Designing a minibinder against a Pasteurellaceae redoxin family protein

A site built from strands, helices and loops poses a mixed chemical problem. Its backbone groups, hydrophobic side chains and charges lie close together, and a binder that displaces water from them has to offer suitable partners in return. The target here is a redoxin family protein from Pasteurellaceae, possibly a single domain of it, and the binder is a minibinder of 83 residues.

Target sequence: MMKKIISLLIMMLSLNSYAQENSHLGHIPLKDLNQNQITLDKYQGKKIYIKAWASWCSICLAGLAEIEEISQKANNDIEIITIVSPGHKGEKTTNQFIEWYKGIESDYPNITVLLDEQGDFIKL

Starting binder: QDLVIEREITPVKKDDKTYYDVKQTIYDKDTGKILAQATFLVKSKDGMYSHDLLLDENNRLLIYERFIYDGDELVGVITAYLQ

This is the structural model for those sequences.
Amino acid sequence: MMKKIISLLIMMLSLNSYAQENSHLGHIPLKDLNQNQITLDKYQGKKIYIKAWASWCSICLAGLAEIEEISQKANNDIEIITIVSPGHKGEKTTNQFIEWYKGIESDYPNITVLLDEQGDFIKL
Amino acid sequence: QDLVIEREITPVKKDDKTYYDVKQTIYDKDTGKILAQATFLVKSKDGMYSHDLLLDENNRLLIYERFIYDGDELVGVITAYLQ
Repeated sequence: MMKKIISLLIMMLSLNSYAQENSHLGHIPLKDLNQNQITLDKYQGKKIYIKAWASWCSICLAGLAEIEEISQKANNDIEIITIVSPGHKGEKTTNQFIEWYKGIESDYPNITVLLDEQGDFIKL
Repeated sequence: QDLVIEREITPVKKDDKTYYDVKQTIYDKDTGKILAQATFLVKSKDGMYSHDLLLDENNRLLIYERFIYDGDELVGVITAYLQ
């Protein structure tokens, strides 16, 4: 009864997504808010804590105050940076994000924001 | 230093709507060891996520943490410790 076996195989087969992510973290092309080119090699010699966020992510926005407090206490042993990915996964375009962030930037003077415009960081 | 993230997606019907059980497994690429595994129920299989990283002084990955969203709702967190 091949019909029953085929139906059972279809029901037992899951939709599989094969995602193999290889990261080249030191060479990921990023930009600062003035659109200067940056890579994480800039921070070599210190531990780096990276928080990815998005302007549409309400939980991320609520957490920026905590990141600001931690960044105020930054010492010589760790660098704290945040990364957004303009044009990816529903985020504003680069210029739109920069203009939007300038509207709230004064609340977060110690937060570093880097832009993953190429999307290489968000795809990790 | 490299991770492999695998996703296994299984459709689930609930109340005449289709949801997806998404099983994510994070492996250490060099050893093949499973570092983290979790399952989430989501409405979309496109997989909105963010992640936090901790790097050592040589830009090697120490901690990888992935936050899984369904819309703006956080539905899961997976943490992998490397080394």

All structures, and the direction of every change in binding, are computed predictions that no measurement has confirmed. Each variant is made from the reference, meaning the best design so far, and is compared with it. Substitutions are always in the binder. In the starting model, the binder's fourth strand pairs with the target strand running from Ile48 to Ala52, while the neighbouring loops and fifth strand reach the surrounding surface.

Asp52Asn changes a residue in the middle of the fourth strand. The aspartate forms a salt bridge with target Lys51 and hydrogen bonds to target Tyr49 and the backbone of Ala52. The variant comes out behind in the prediction. Asparagine only grazes target Tyr49, Ile50 and Lys51. Since the amide is nearly the same size as the carboxylate, the likely cause is the loss of charge and the altered hydrogen bonding.

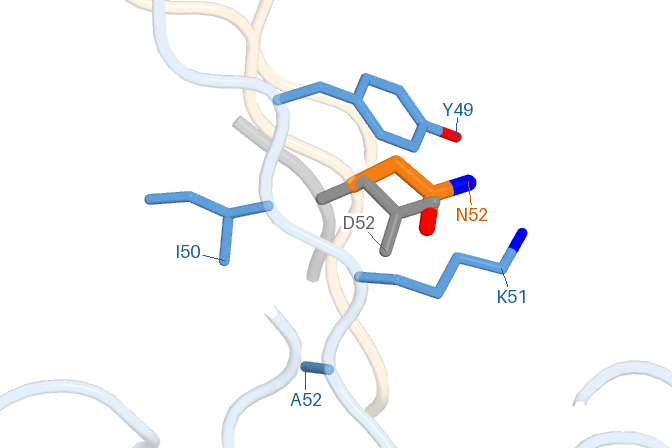
Asp52Asn, with the old side chain in gray, the new one in orange, and target Tyr49, Ile50, Lys51 and Ala52 in blue. Each close-up shows one of several predicted models, with close polar atoms joined by dashes; the text counts only contacts that most of the models share.

Leu61Gln alters the loop after the fourth strand, where the leucine rests against target Leu25. It ranks far worse, and the modelled binder has no reliable placement on the target. New contacts therefore cannot be read, but a polar amide is plausibly a poor partner for a hydrophobic leucine.

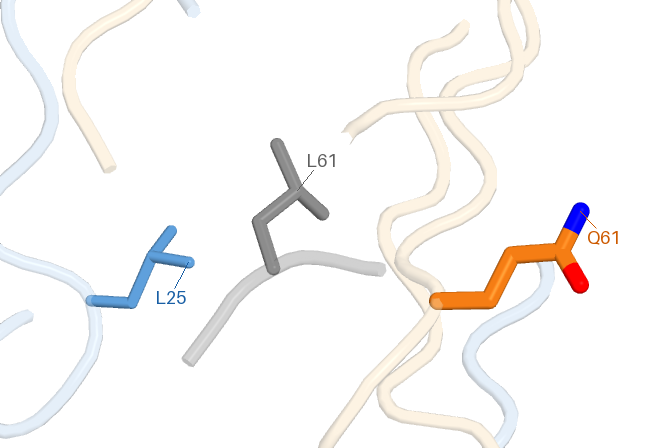
Leu61Gln, overlaid on the reference pose, with target Leu25.

Ile9Leu moves a side-chain branch in the first strand, at a residue that only brushes target Leu15 and Asn16. The prediction puts this variant behind the reference. Its pose is uncertain, and such faint original contacts do not explain the loss.

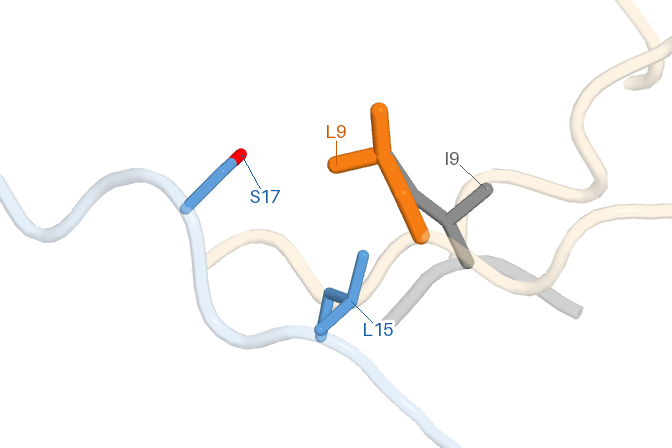
Ile9Leu with target Leu15 and Ser17.

In the fifth strand, Tyr69Leu replaces a ring that lies against target Cys57. This variant comes out far behind, with no dependable pose. Leucine is hydrophobic too, so the position may need the reach or flat face of tyrosine.

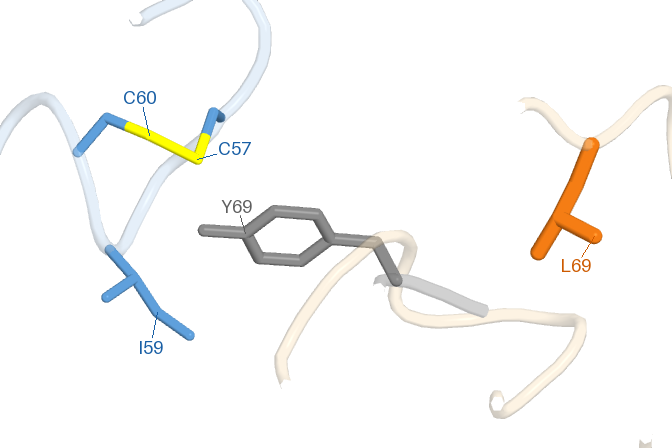
Tyr69Leu, overlaid on the reference pose, with target Cys57, Ile59 and Cys60.

Leu61Lys returns to the loop leucine that contacts target Leu25. It ranks far worse, and the complex cannot be modelled with confidence. A neutral amide and a charged amine have both fared badly here, which suggests that the shared problem is the loss of a hydrophobic side chain.

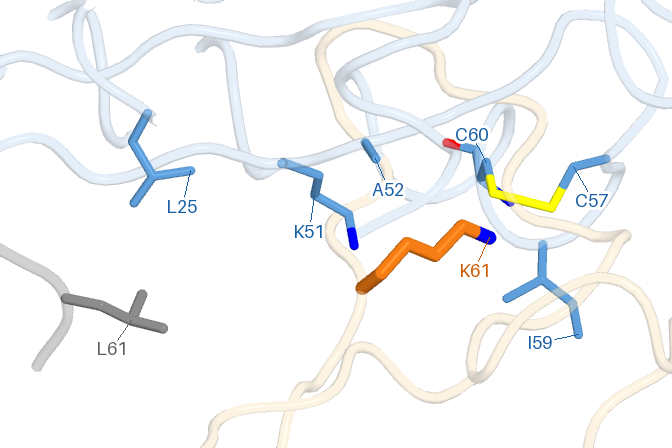
Leu61Lys, overlaid on the reference pose, with target residues including Leu25, Lys51 and Cys57.

Arg7Asn shortens a first-strand residue whose backbone hydrogen bonds to that of target Ser17. The variant ranks better and becomes the reference. Asparagine makes no lasting target contact, but the pose shifts. Binder Tyr49 gains a hydrogen bond to target Lys89, binder Asn59 meets target Gly26, and binder Tyr69 meets target Ile59, while some contacts with target Leu25, Ile122 and Leu124 are lost. The benefit seems to be indirect, arising from how the whole binder sits.

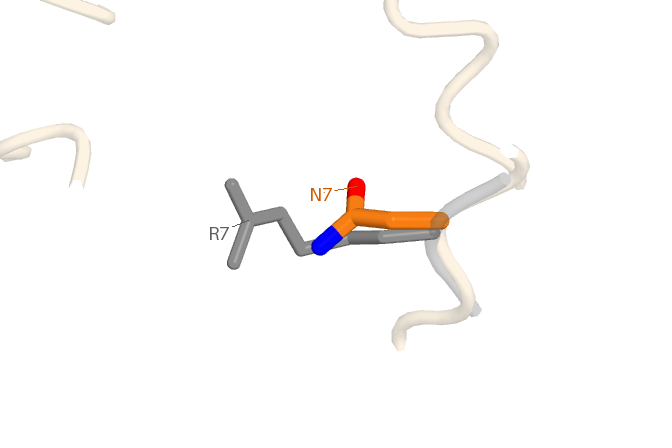
Arg7Asn, with the old binder overlaid on the new pose and no target residue near enough to draw.

His51Leu falls in the fourth strand, where histidine pairs through its backbone with target Ala52 and leans on target Phe121 and Ile122. The prediction is about level, so histidine stays. Leucine keeps the backbone bond and the Phe121 contact. In a shifted pose, target Glu21 gains a salt bridge with binder Lys29 but also lies near the like charge of binder Asp2, so gains and losses may cancel.

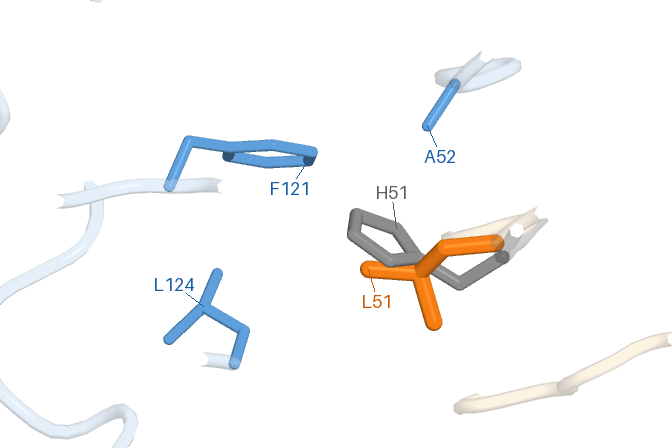
His51Leu, with the old binder overlaid on the new pose, beside target Ala52, Phe121 and Leu124.

Arg60Tyr replaces a loop residue that touches target Ser23. It ranks about the same and is not carried forward. The ring lies against target Asn22 and His24, and binder Leu61 gains a backbone hydrogen bond with target Ser23. This polar stretch apparently accommodates either side chain with little preference.

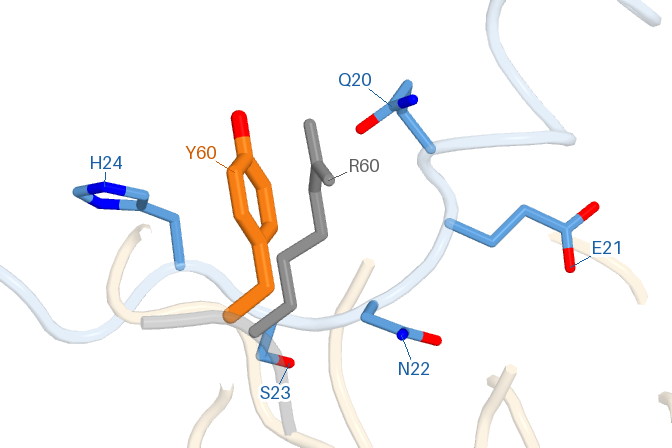
Arg60Tyr with the target stretch from Gln20 to His24.

Leu53Phe enlarges a fourth-strand residue that pairs with the backbone of target Ile50 and touches target Phe121. It comes out ahead and joins Arg7Asn in the reference. Phenylalanine preserves the pairing and presses against both Ile50 and Phe121, probably filling the hydrophobic space between them more fully. Elsewhere, binder Leu3 and Ile5 reach target Leu124, while binder His51 loses its packing against target Phe121 and Ile122.

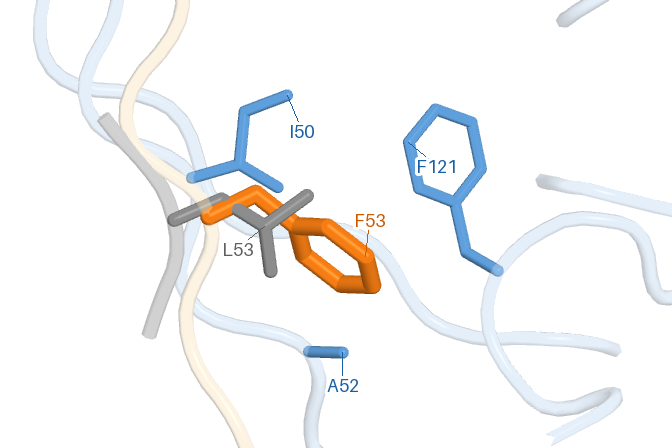
Leu53Phe, with the old binder overlaid on the new pose, beside target Ile50, Ala52 and Phe121.

Asp52Leu revisits the aspartate that bonds to target Tyr49 and Lys51. The variant ranks far worse. The pose shifts, and although leucine still touches the tyrosine, the hydrogen bond and salt bridge are gone. Together with Asp52Asn, this points to a need for the carboxylate. Adjacent side chains on a strand face opposite ways, so binder positions 52 and 53 can prefer very different chemistry.

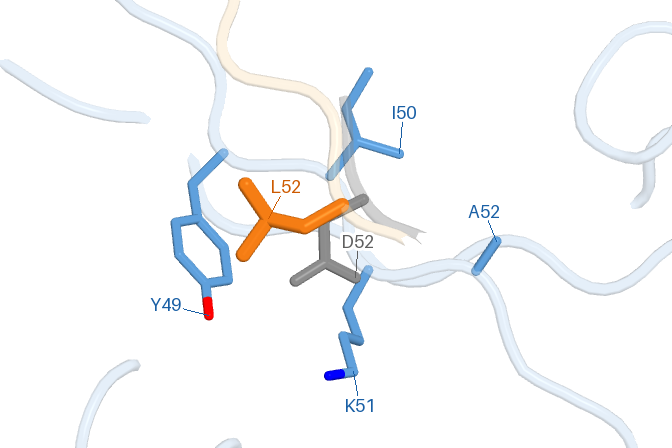
Asp52Leu with target Tyr49, Ile50, Lys51 and Ala52.

Just past the fourth strand, Asp56Val changes a loop residue in only glancing contact with target Lys46 and Lys47. It falls far behind in the prediction and yields no trustworthy pose. Aspartate often stabilizes turns that suit a beta-branched valine poorly, and its charge may complement the lysines, but the contacts alone do not settle the cause.

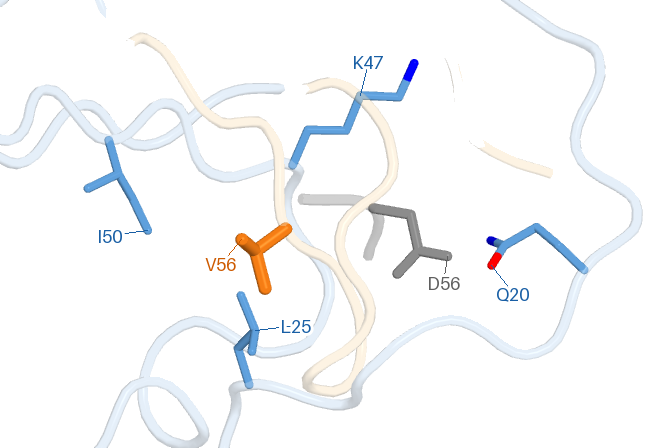
Asp56Val, overlaid on the reference pose, with target Gln20, Leu25, Lys47 and Ile50.

Leu55Ile swaps isomers in the fourth strand, where leucine nestles among target Leu25, Ile48 and Ile50 and pairs with the Ile48 backbone. The two designs rank about equally, and leucine is retained. Isoleucine makes the same contacts, suggesting that this hydrophobic patch tolerates different branching at the same volume.

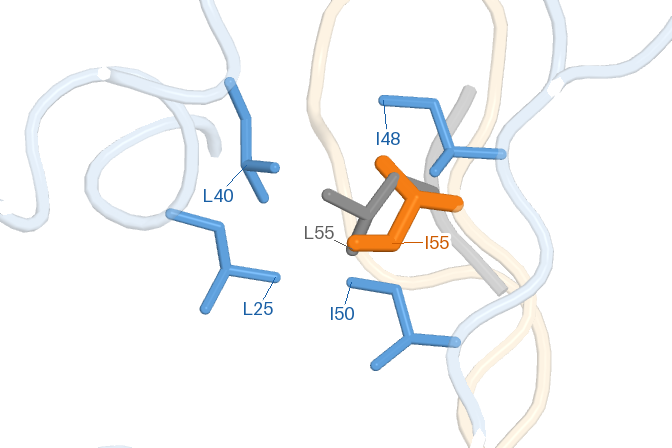
Leu55Ile with target Leu25, Leu40, Ile48 and Ile50.

Glu65Pro alters a fifth-strand residue that hardly reaches target Leu8. It ranks far worse, and the binder's placement becomes uncertain. Proline lacks a backbone amide hydrogen and restricts the chain's angles, so damage to the binder's own sheet is a likelier cause than the loss of so slight a contact.

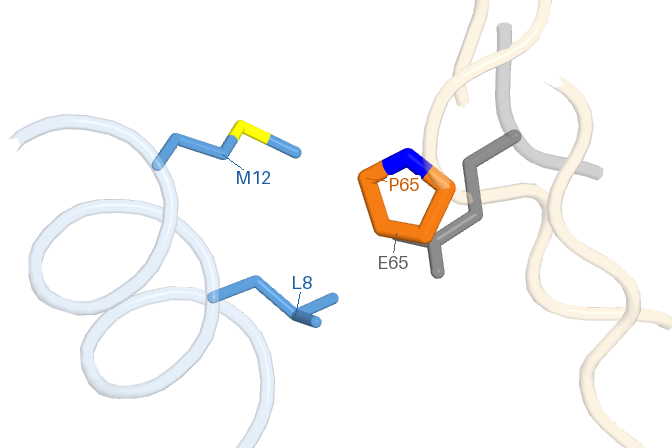
Glu65Pro, overlaid on the reference pose, with target Leu8 and Met12.

Asn58Leu changes a loop residue whose backbone hydrogen bonds to target His24. This variant comes out far behind, without a reliable model of the complex. Leucine could in principle make the same backbone bond, but asparagine more readily adopts unusual turn conformations, so the substitution may disturb the shape of the loop.

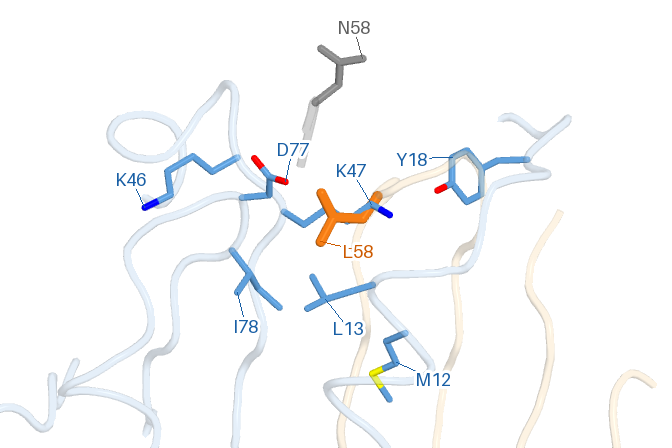
Asn58Leu, overlaid on the reference pose, with target residues including Tyr18, Lys46 and Lys47.

Asn59Tyr acts on the next loop residue, which touches target Gly26 and Leu40 and hydrogen bonds to target Asp41 and the backbones of Leu25 and Leu40. It ranks better and is carried forward. Tyrosine keeps a hydrogen bond to Asp41, gives up those to the backbone, and spreads across target Gly26, Leu40, Asp41 and Ile48. As the pose shifts, binder Asp72 gains a hydrogen bond to target Ser58, and binder Leu55 loses its packing against target Ile48. The broader coverage by the ring plausibly outweighs the lost bonds.

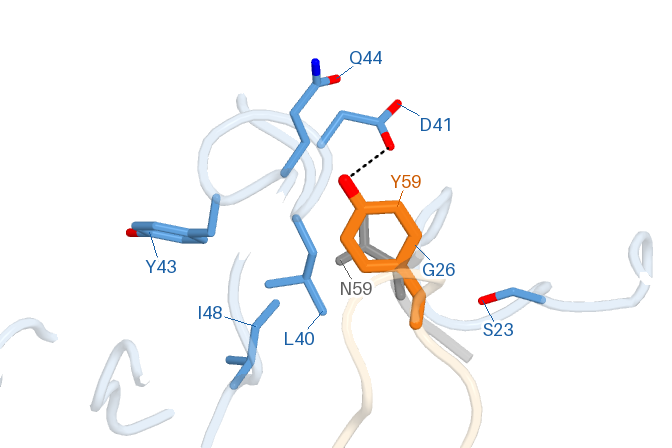
Asn59Tyr with target residues including Gly26, Leu40, Asp41 and Ile48.

Leu55Trp puts an indole in place of the leucine, which now contacts target Leu25 and Ile50 and still pairs with the backbone of target Ile48. The prediction places it far behind, and no convincing pose emerges. Given that isoleucine is tolerated, tryptophan is probably too bulky to fit while the strands stay paired.

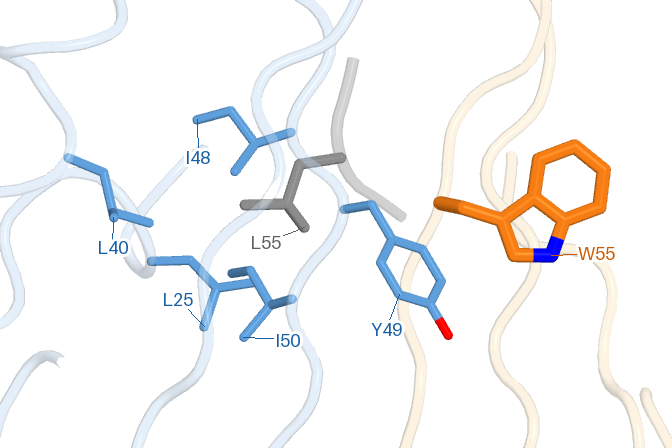
Leu55Trp, overlaid on the reference pose, with target residues including Leu25, Ile48 and Ile50.

Tyr64Phe removes the hydroxyl from a fifth-strand ring that rests on target Leu124. The variant comes out ahead and becomes the reference. Phenylalanine keeps that contact, while the pose shifts and some others lapse, including the hydrogen bond from binder Tyr59 to target Asp41. A ring without a hydroxyl may be easier to bury beside leucine, though the contacts do not clearly explain the gain.

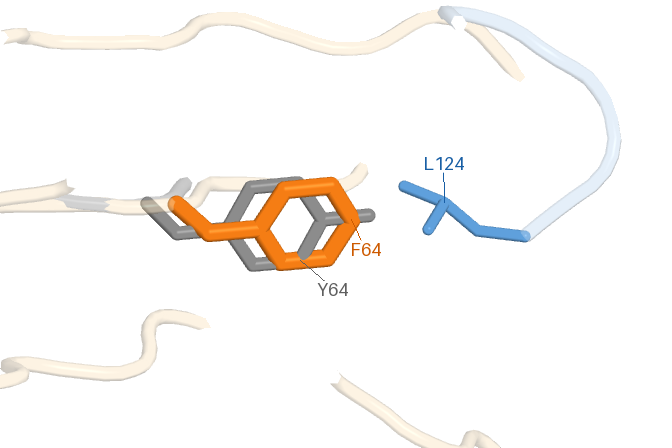
Tyr64Phe with target Leu124.

The best design overall is Arg7Asn + Leu53Phe + Asn59Tyr + Tyr64Phe. It ranks far better than the starting binder, and its interface is predicted with confidence.

Final binder: QDLVIENEITPVKKDDKTYYDVKQTIYDKDTGKILAQATFLVKSKDGMYSHDFLLDENYRLLIFERFIYDGDELVGVITAYLQ

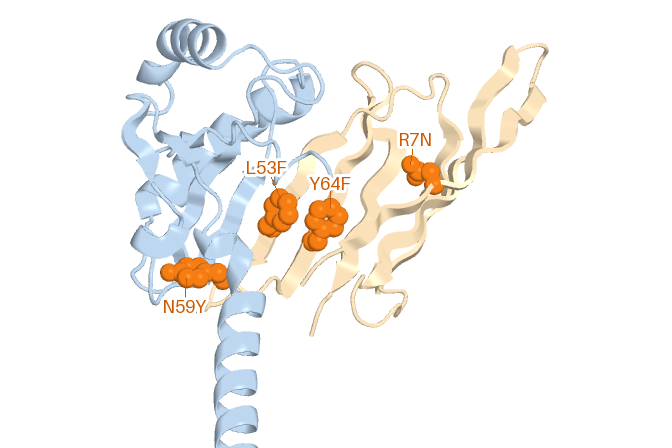
The whole final complex, with the target in pale blue, the binder in pale orange and the side chains that differ from the start as orange spheres.

Against this target, the predictions favor a binder strand whose positions 51, 53 and 55 pair with the backbones of target Ala52, Ile50 and Ile48. Binder position 51 accepts histidine or leucine, position 53 prefers phenylalanine against target Ile50 and Phe121, and position 55 suits a medium aliphatic side chain. On the strand's other face, aspartate is favored at 52 as the partner for target Tyr49 and Lys51.

Around that strand, the favored binder has tyrosine at 59 over target Gly26, Leu40 and Ile48, leucine at 61, phenylalanine at 64 against target Leu124, and tyrosine at 69 against target Trp56, Cys57 and Ile59. Asparagine is preferred to arginine at 7, apparently for indirect reasons. The predictions argue against removing the charge at 52, crowding 55 with tryptophan, making 61 polar or trading the ring at 69 for leucine. They also disfavor leucine at 9, hydrophobic replacements for binder Asp56 and Asn58, and proline at 65, all positions where the side chain has little direct contact with the target.